The target is a bacterial 2,3,4,5-tetrahydropyridine-2,6-dicarboxylate N-acetyltransferase.

Target sequence: MFGGSIIPIFKDGVLFSPVIHQSVFLSPGSFVIGLVKIDEGSSVWYGSVIRGDVNWISIGRYTNIQDLCVIHAETASFPTYIGDFVTIGHRAVIHGCIVKDFCLIGMGAVIMNGAEVGPYAIVGAGALVPEDMKVPPGAVVVGSPAKIKRFLKEKEFKMFYLSAMRYFELSRIHKNSKK

Starting nanobody, numbered sequentially along the chain: QVQLVESGGGLVQAGGSLRLSCAVSGRTSRVNALGWFRQAPGKEREFVAGIILNIDETYVADSAKGRFTISRDNAKNSVYLQMDSLKPEDTALYYCAASENKNGMNIARVEYYDYWGQGTQVTVSS

Predicted starting complex, target first:
Amino acid sequence: MFGGSIIPIFKDGVLFSPVIHQSVFLSPGSFVIGLVKIDEGSSVWYGSVIRGDVNWISIGRYTNIQDLCVIHAETASFPTYIGDFVTIGHRAVIHGCIVKDFCLIGMGAVIMNGAEVGPYAIVGAGALVPEDMKVPPGAVVVGSPAKIKRFLKEKEFKMFYLSAMRYFELSRIHKNSKK
Amino acid sequence: QVQLVESGGGLVQAGGSLRLSCAVSGRTSRVNALGWFRQAPGKEREFVAGIILNIDETYVADSAKGRFTISRDNAKNSVYLQMDSLKPEDTALYYCAASENKNGMNIARVEYYDYWGQGTQVTVSS
């Protein structure tokens, strides 16, 4: 890990410390707070805030949370789950929802409580996925509120893995440059 | 629809160890958390340890930190509380509990849990 701030929360006699795999890149100016789990190969980019103080947040493997993202949850039935090989574009807001494996969330997108995205889905830049919307596997959604624009062909699905691995490798470059 | 059966309680000397077991059965597909609570005479039921199943992470009350460990066996659908370095103040009736609530920040609260076992007595002599 590197440069980011890891902040525990003490509540009801329990210390909720973030559980972050040692391979995760935490950039300078990023914050991970409370009941948050981040798995192998993932990266949290500059200025992003992941705050697990009202419910849990789980982020899978080889997932990138690009610059200035806000990842939060909501009380009751709205934790935040982000799967494996997910790309979360700059300034996205992911709040109380499920983003399944192999998704691409466009920069500036907003995903609201109870929404479920993917797997293998694209949320267009600036799109707003409203509460409880189910974005089906392979869908491309755009707009505010988001609507299905089209479905991906199977040969397009490899883009998600390639995007995730490109960011993993980029995170190694950034981690090694602190010297 | 969820049934919880505790076992493993008993009498032990201060400094000793016990392992409590909780067998979980019934309609368990919606269970999101499992917890251990205890109640001493004249006191309210208090949180000891818990596991949030969705993220597979364990939590222990500050009073038991470093001494108690919660674990589970997925094959046997059981959860365990290993209690080491026991003290007389650990004397209580110990309950296993299950929750279908997804809000893990409330894991230490009694009202978070929907199903309760009958309890197993732990008595720590000085």
């Amino acid at each position: 890990m590197f440069g980011g701030s890891i902040i525990p929360i003490f509540k009801d006699g329990v210390l909720f410390s973030p559980v972050i795999h040692q391979s995760v890149f935490l950039s300078p100016g990023s914050f991970v707070i409370g009941l948050v789990k981040i798995d192998e190969g993932s990266s949290v980019w500059y200025g992003s805030v992941i705050r697990g103080d009202v419910n849990w947040i789980s982020i899978g493997r080889y997932t990138n949370i690009q610059d200035l993202c806000v990842i939060h949850a909501e009380t009751a039935s709205f934790p935040t789950y982000i799967g494996d090989f997910v790309t979360i574009g700059h300034r996205a807001v992911i709040h109380g929802c499920i983003v399944k494996d192999f998704c691409l969330i466009g920069m500036g997108a907003v995903i609201m409580n109870g929404a479920e995205v993917g797997p293998y889905a694209i949320v267009g830049a600036g799109a707003l996925v409203p509460e409880d919307m189910k974005v089906p596997p392979g869908a491309v959604v755009v707009g505010s509120p988001a609507k299905i624009k089209r479905f991906l062909k199977e040969k397009e699905f490899k883009m998600f893995y390639l995007s995730a691995m490109r960011y993993f490798e980029l995170s190694r470059i950034h981690k090694n440059s602190k010297k | 629809q969820v049934q919880l059966v505790e076992s493993g309680g008993g009498l032990v000397q201060a400094g000793g160890s016990l392992r409590l077991s909780c067998a979980v059965s019934g309609r368990t597909s919606r269970v999101n958390a499992l917890g251990w609570f205890r109640q001493a005479p004249g006191k309210e039921r208090e949180f000891v340890a818990g596991i949030i199943l969705n993220i597979d992470e364990t939590y222990v009350a500050d009073s038991a930190k470093g001494r108690f460990t919660i674990s589970r066996d997925n094959a046997k659908n059981s959860v365990y509380l290993q209690m080491d370095s026991l003290k007389p103040e650990d004397t209580a009736l110990y309950y296993c509990a299950a929750s279908e609530n997804k809000n893990g920040m409330n894991i230490a609260r009694v009202e978070y849990y929907d199903y309760w076992g009958q309890g197993t007595q732990v008595t720590v002599s000085s």

All structures and outcomes here are computed, not measured, and each effect comes from comparing predicted interfaces.

## Trial 1: Across CDR2 and CDR3

The binder receives I55->V, Y59->F and K102->V. I55 rests against target L35 and W56, with a backbone hydrogen bond to target K37. Y59 covers target V14, F16 and L35, while K102 lies against target P79 and hydrogen-bonds through its backbone to target W56.

Judged against the running best, still the starting design, the trio confers greatly diminished predicted binding and is dropped. No reliable pose emerges, so we cannot trace the loss to particular contacts or to any one mutation.

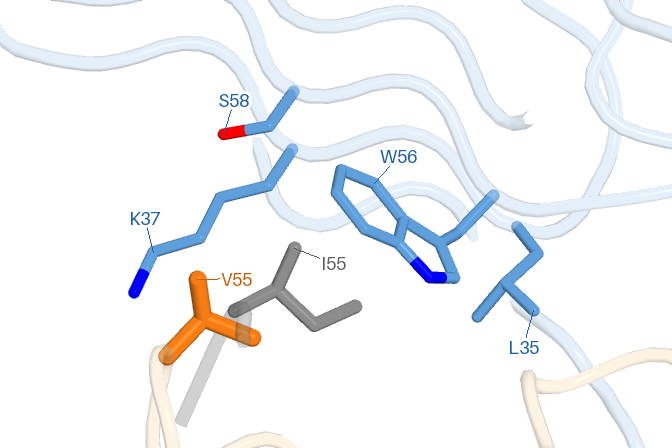
I55->V laid onto the earlier pose, with the old side chain gray, the new one orange and target L35, K37, W56 and S58 blue. Only one of the repeated predictions is pictured each time, with dashes for its possible hydrogen bonds; the discussion ignores those that don't recur across predictions.

## Trial 2: Three CDR2 positions

Next come I52->R, I55->V and Y59->T. All three original binder residues touch target L35, on a hydrophobic stretch of strand.

This form of the binder is predicted to grip the target far less tightly and is set aside. Its placement is uncertain. Putting a charge beside leucine while shrinking two other side chains plausibly disrupts the packing, though the effects cannot be separated.

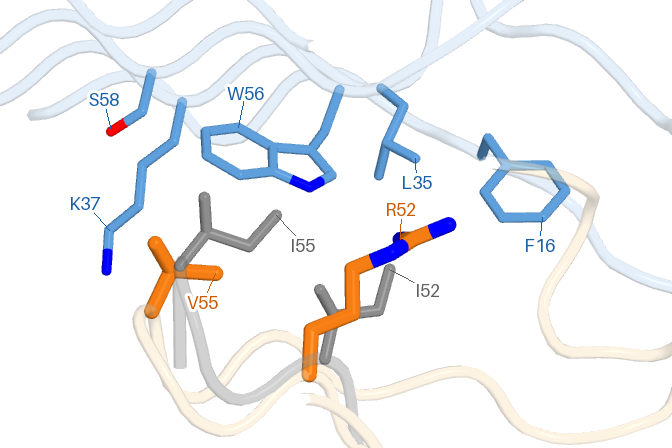
I55->V and I52->R laid onto the earlier pose near target F16, L35, K37 and W56.

## Trial 3: Glutamate 57

E57->Y replaces a CDR2 residue that touches target V19 and forms a salt bridge with target K37.

The short version for E57->Y: likely worse binding in the prediction, so E57 stays. The tyrosine contacts target V19 and L35 and hydrogen-bonds to the backbone of target S17, but the salt bridge is gone. Binder D62 also loses target F10 and G13, and binder K102 loses target P79. The new contacts apparently do not repay the lost charge pair and the loosening elsewhere.

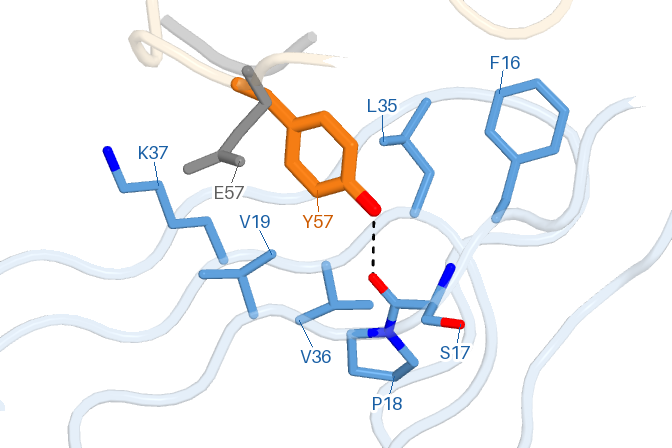
E57->Y beside target S17, V19, L35 and K37.

## Trial 4: Isoleucine 55

I55->Y changes only the binder residue lying against target L35 and W56.

Incorporating I55->Y is expected to reduce affinity sharply, and it is not kept. The model finds no dependable pose. Isoleucine's branched, nonpolar shape may suit this spot better than a flat ring with a hydroxyl.

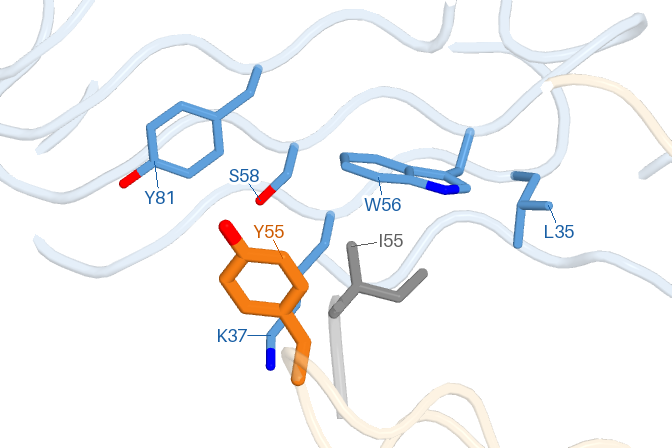
I55->Y laid onto the earlier pose near target L35, K37, W56 and Y81.

## Trial 5: Positions 52, 101 and 106

This trial combines I52->L, N101->T and N106->D. Binder I52 touches target L35. In CDR3, N101 grazes target A76 and N106 hydrogen-bonds to target K11.

Judged against the running best, the combination confers improved predicted binding, and all three mutations are carried forward. L52 keeps the contact with target L35, and T101 has no consistent partner. D106 forms a salt bridge with target K11, although it also sits near the like charge of target D12. The bridge is a tempting explanation, but this trial cannot assign credit.

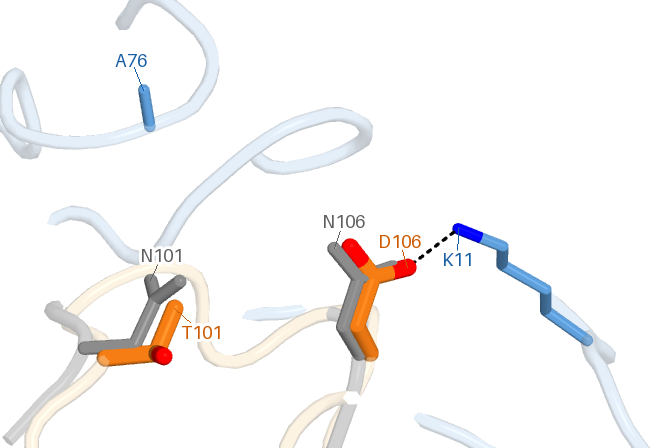
N106->D and N101->T with target K11 and A76.

## Trial 6: Two serines and a leucine

The mutations are L52->S, I55->S and A108->L. Binder L52 meets target L35, I55 meets target W56 and K37, and A108 only brushes target D12 and V14.

This form is predicted to hold the target far less tightly and is discarded. It has no trustworthy pose. Two small polar residues would probably cover the hydrophobic surface poorly, but the larger residue at 108 could also contribute.

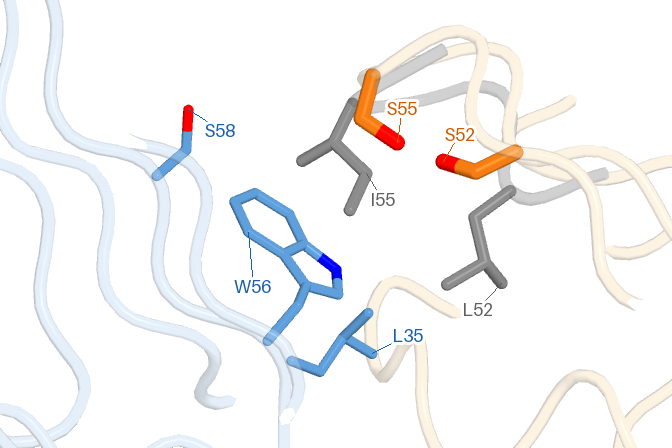
I55->S and L52->S near target L35, W56 and S58.

## Trial 7: Positions 52, 54 and 104

Here L52->Y, N54->T and G104->D come together. Binder L52 and N54 lean on target L35 and W56 respectively, and the backbone of G104 hydrogen-bonds to target N55.

The short version for this set: likely much worse binding, so the running best stands. The model cannot settle on a complex. All three mutations add bulk or branching at contact sites, and any of them might be responsible.

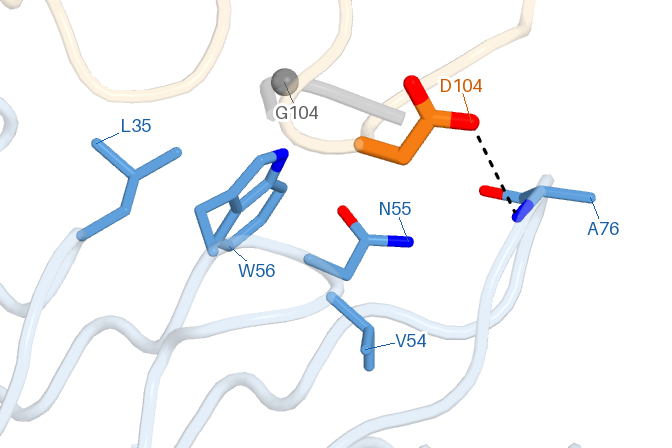
G104->D near target V54, N55 and W56.

## Trial 8: Asparagine 32

N32->K puts a positive charge at a CDR1 position with no regular target contact.

Incorporating N32->K is not expected to alter affinity appreciably, and it is not adopted. The lysine finds no partner either. Binder M105 loses its contact with target K11, while binder R109 is no longer close to that lysine's like charge. Position 32 seems to contribute little directly.

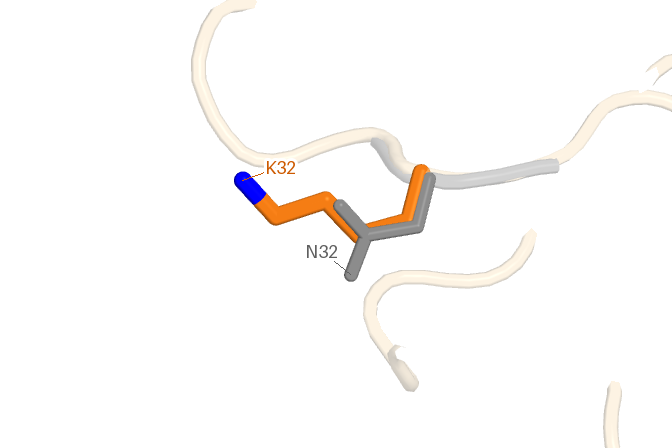
N32->K, with no target residue close enough to draw.

## Trial 9: Aspartate 106

D106->A removes the binder carboxylate that pairs with target K11 and lies near target D12.

Judged against the running best, D106->A confers essentially no change in predicted binding, and D106 remains. Alanine makes no lasting contact, so the salt bridge appears dispensable. Attraction to target K11 may be offset by repulsion from target D12. This also cautions against crediting the bridge for the gain in trial 5.

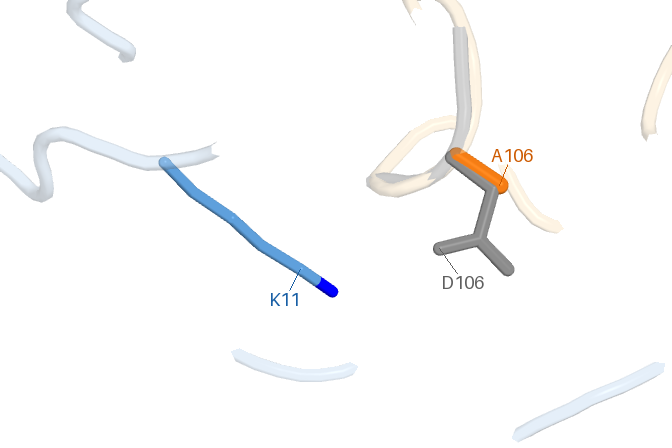
D106->A beside target K11.

## Trial 10: Methionine 105

M105->V shortens a CDR3 side chain that touches target K11, F16, L35, D53, V54 and N55.

The M105->V form is predicted to grip the target far less tightly, so methionine stays. Valine retains target L35, D53 and V54 but loses K11, F16 and N55. Methionine's long, flexible chain probably fills a space between the strands and the neighboring loop that valine cannot span. Being hydrophobic is apparently not enough here.

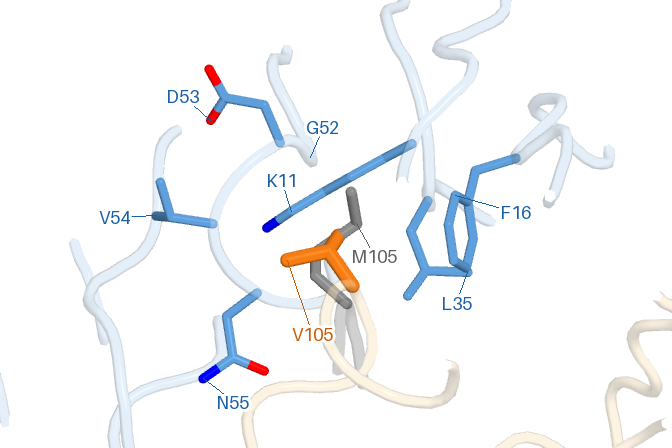
M105->V among target K11, F16, L35, D53, V54 and N55.

## Trial 11: Aspartate at 104

G104->D now appears alone, replacing the binder glycine whose backbone bonds to target N55.

The short version for G104->D: likely much worse binding in the model, and it is not retained. The aspartate touches and hydrogen-bonds to target W56, but the bond to target N55 disappears. Binder K102 loses target W56 and P79, and binder E57 no longer nestles against target K37. Accommodating this short side chain may displace neighboring contacts, and it could account for the loss in trial 7.

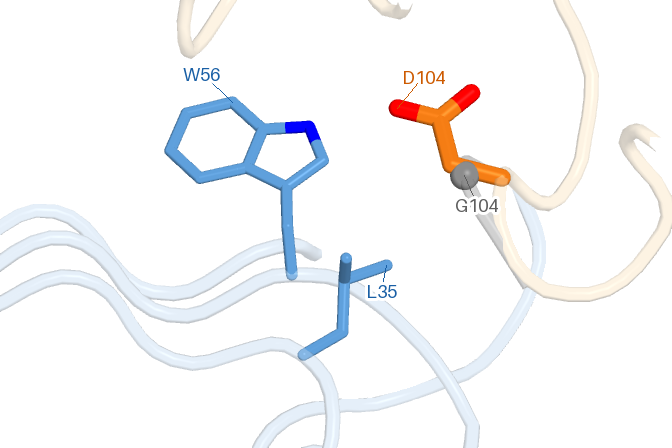
G104->D with target L35 and W56.

## Trial 12: Tyrosine 59

Y59->S removes the binder ring that spans target V14, F16 and L35.

Incorporating Y59->S is expected to cut affinity severely, so tyrosine is kept. No convincing pose remains. Serine offers a hydroxyl but little nonpolar surface, which suggests that the ring's broad coverage matters. The ring may not be the whole story, since phenylalanine was tried only alongside other mutations.

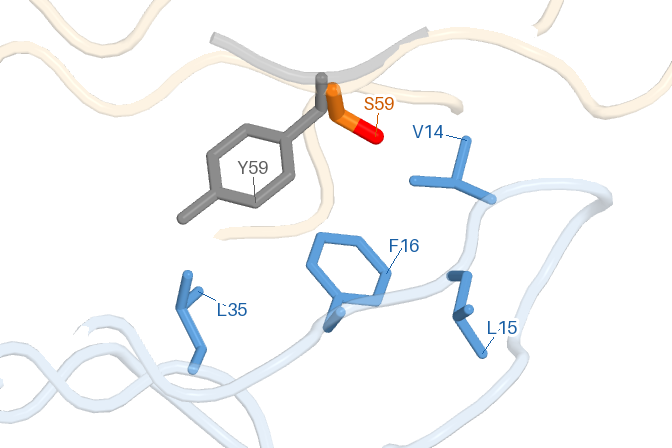
Y59->S laid onto the earlier pose near target V14, F16 and L35.

## Trial 13: Glutamate at 104

G104->E returns to the binder glycine that bonds to target N55, using an acid one carbon longer than aspartate.

Judged against the running best, G104->E confers about the same predicted binding, and glycine stays. Like aspartate, glutamate touches and hydrogen-bonds to target W56, and binder K102 again loses target W56 and P79. Binder N103 also loses its bond to target V54. This time, however, K102 and N103 pick up target A76, and binder I55 regains target L35. The extra length may permit a compensating arrangement, so negative charge alone does not explain aspartate's result.

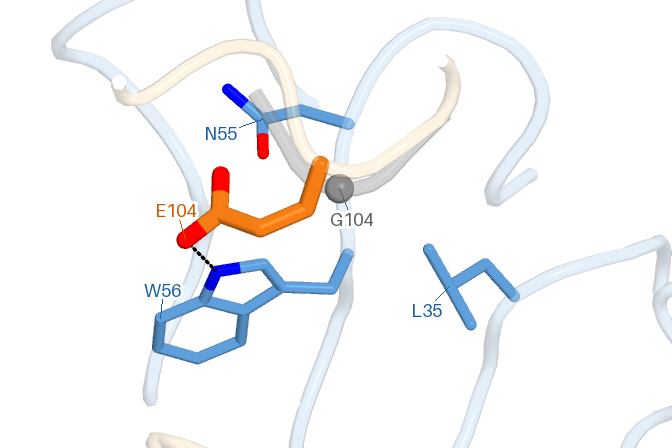
G104->E with target L35, N55 and W56.

## Trial 14: Alanine 33

A33->E places an acid at a CDR1 position that has no persistent contact with the target.

The A33->E form is predicted to grip the target more tightly and becomes the running best. E33 makes no steady contact itself, but CDR3 shifts. Binder K102 gains backbone hydrogen bonds to target N55 and S77, giving up its bond to W56 and its packing against S77. Binder M105 reaches target I9, while binder N103 loses its bond to target V54. The benefit may come indirectly through the loop's shape, though the contacts do not show how.

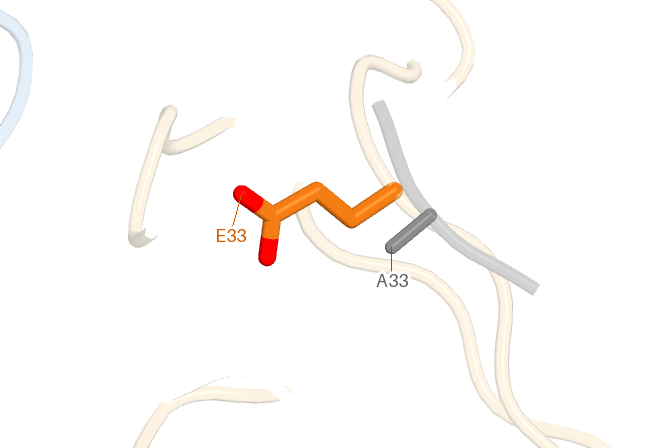
A33->E, with no target residue within drawing range.

## Trial 15: Threonine 101

T101->S removes a methyl group from a binder residue that now skims target A76 and S77.

The short version for T101->S: likely no change in modelled binding, and T101 is retained. Serine only grazes target S77. The methyl group probably adds little at this edge of the interface.

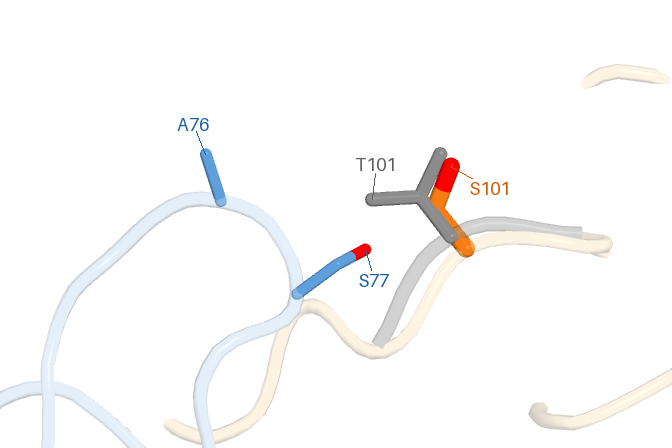
T101->S beside target A76 and S77.

## Trial 16: Positions 55, 59 and 109

The binder takes I55->W, Y59->L and R109->K. I55 contacts target W56 and K37, Y59 covers target V14, F16 and L35, and R109 forms a salt bridge with target D12.

Incorporating these mutations is expected to reduce affinity greatly, and none is kept. Binder W55 spreads over target L35, V36, K37 and W56, and binder K109 preserves its salt bridge. However, binder L59 misses target L35, and binder E57 loses target K37 entirely. Tryptophan may crowd out that charge pair, or leucine may leave the patch underfilled; the trial does not distinguish them.

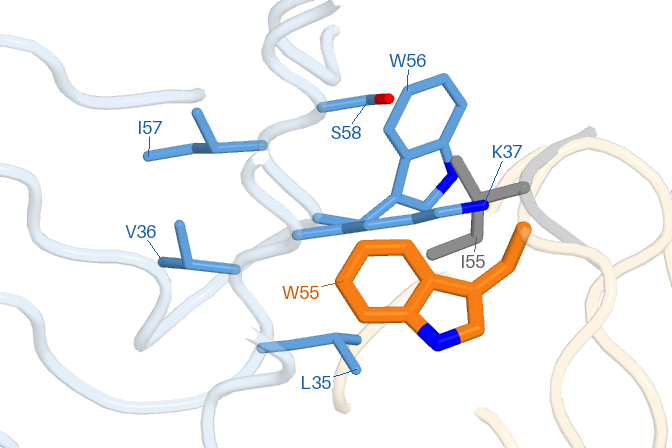
I55->W beside target L35, V36, K37 and W56.

## Trial 17: Positions 54, 55 and 103

This trial joins N54->P, I55->A and N103->Y. Binder N54 and I55 both rest on target W56, I55 also bonds to target K37, and N103 lightly touches target V54 and N55.

Judged against the running best, the set confers greatly diminished predicted binding and is dropped. The pose is too uncertain to interpret. Proline could distort CDR2 and alanine could uncover target W56, but a role for the tyrosine cannot be excluded.

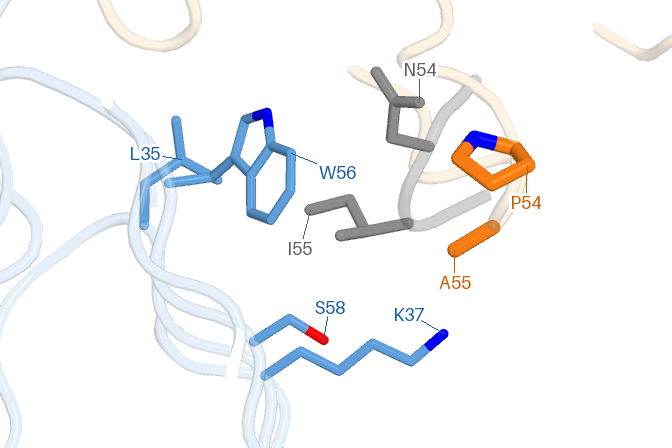
I55->A and N54->P laid onto the earlier pose near target L35, K37 and W56.

## What the target wants

The best design overall comes from trial 14 and carries A33->E, I52->L, N101->T and N106->D. It has a confidently modelled interface and is predicted to bind far better than the starting nanobody.

Final sequence: QVQLVESGGGLVQAGGSLRLSCAVSGRTSRVNELGWFRQAPGKEREFVAGILLNIDETYVADSAKGRFTISRDNAKNSVYLQMDSLKPEDTALYYCAASETKNGMDIARVEYYDYWGQGTQVTVSS

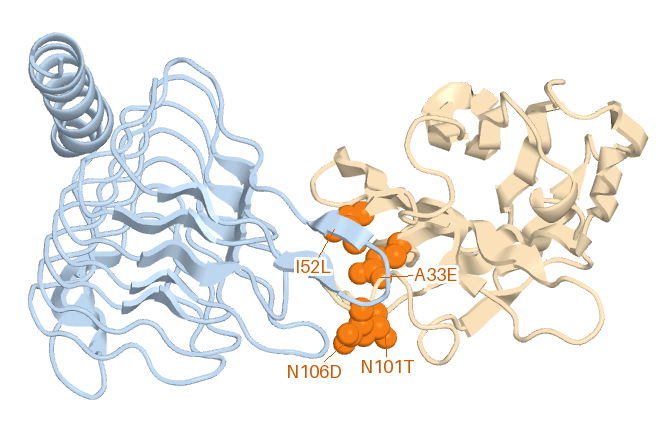
The final complex, with the target pale blue, the binder pale orange and side chains that differ from the start as orange spheres.

The predictions favor well-fitted hydrophobic coverage of target V14, F16, L35 and W56. On the binder, that means a long, flexible methionine at 105, a broad tyrosine at 59, isoleucine at 55 and an aliphatic residue such as leucine at 52. Single mutations support the first three, while position 52 was changed only in combinations. Binder F47, N54 and I107 also cover this surface.

Around that core, the predictions favor an acid at binder 57 facing target K37, and glutamate over alanine at binder 33, apparently for indirect reasons. Binder K102 and G104 hold target N55 and S77 through backbone hydrogen bonds. Binder R109 pairs with target D12 and binder D62 bonds to target G13, though neither was tested alone. Binder positions 32, 101 and 106 tolerate the single substitutions tried.

The changes to avoid, by these predictions, are shrinking binder 59 or 105, putting tyrosine at 55 or 57, and placing aspartate at 104, where glycine or glutamate is accommodated. New contacts do not appear to be enough when they cost the binder those it already has.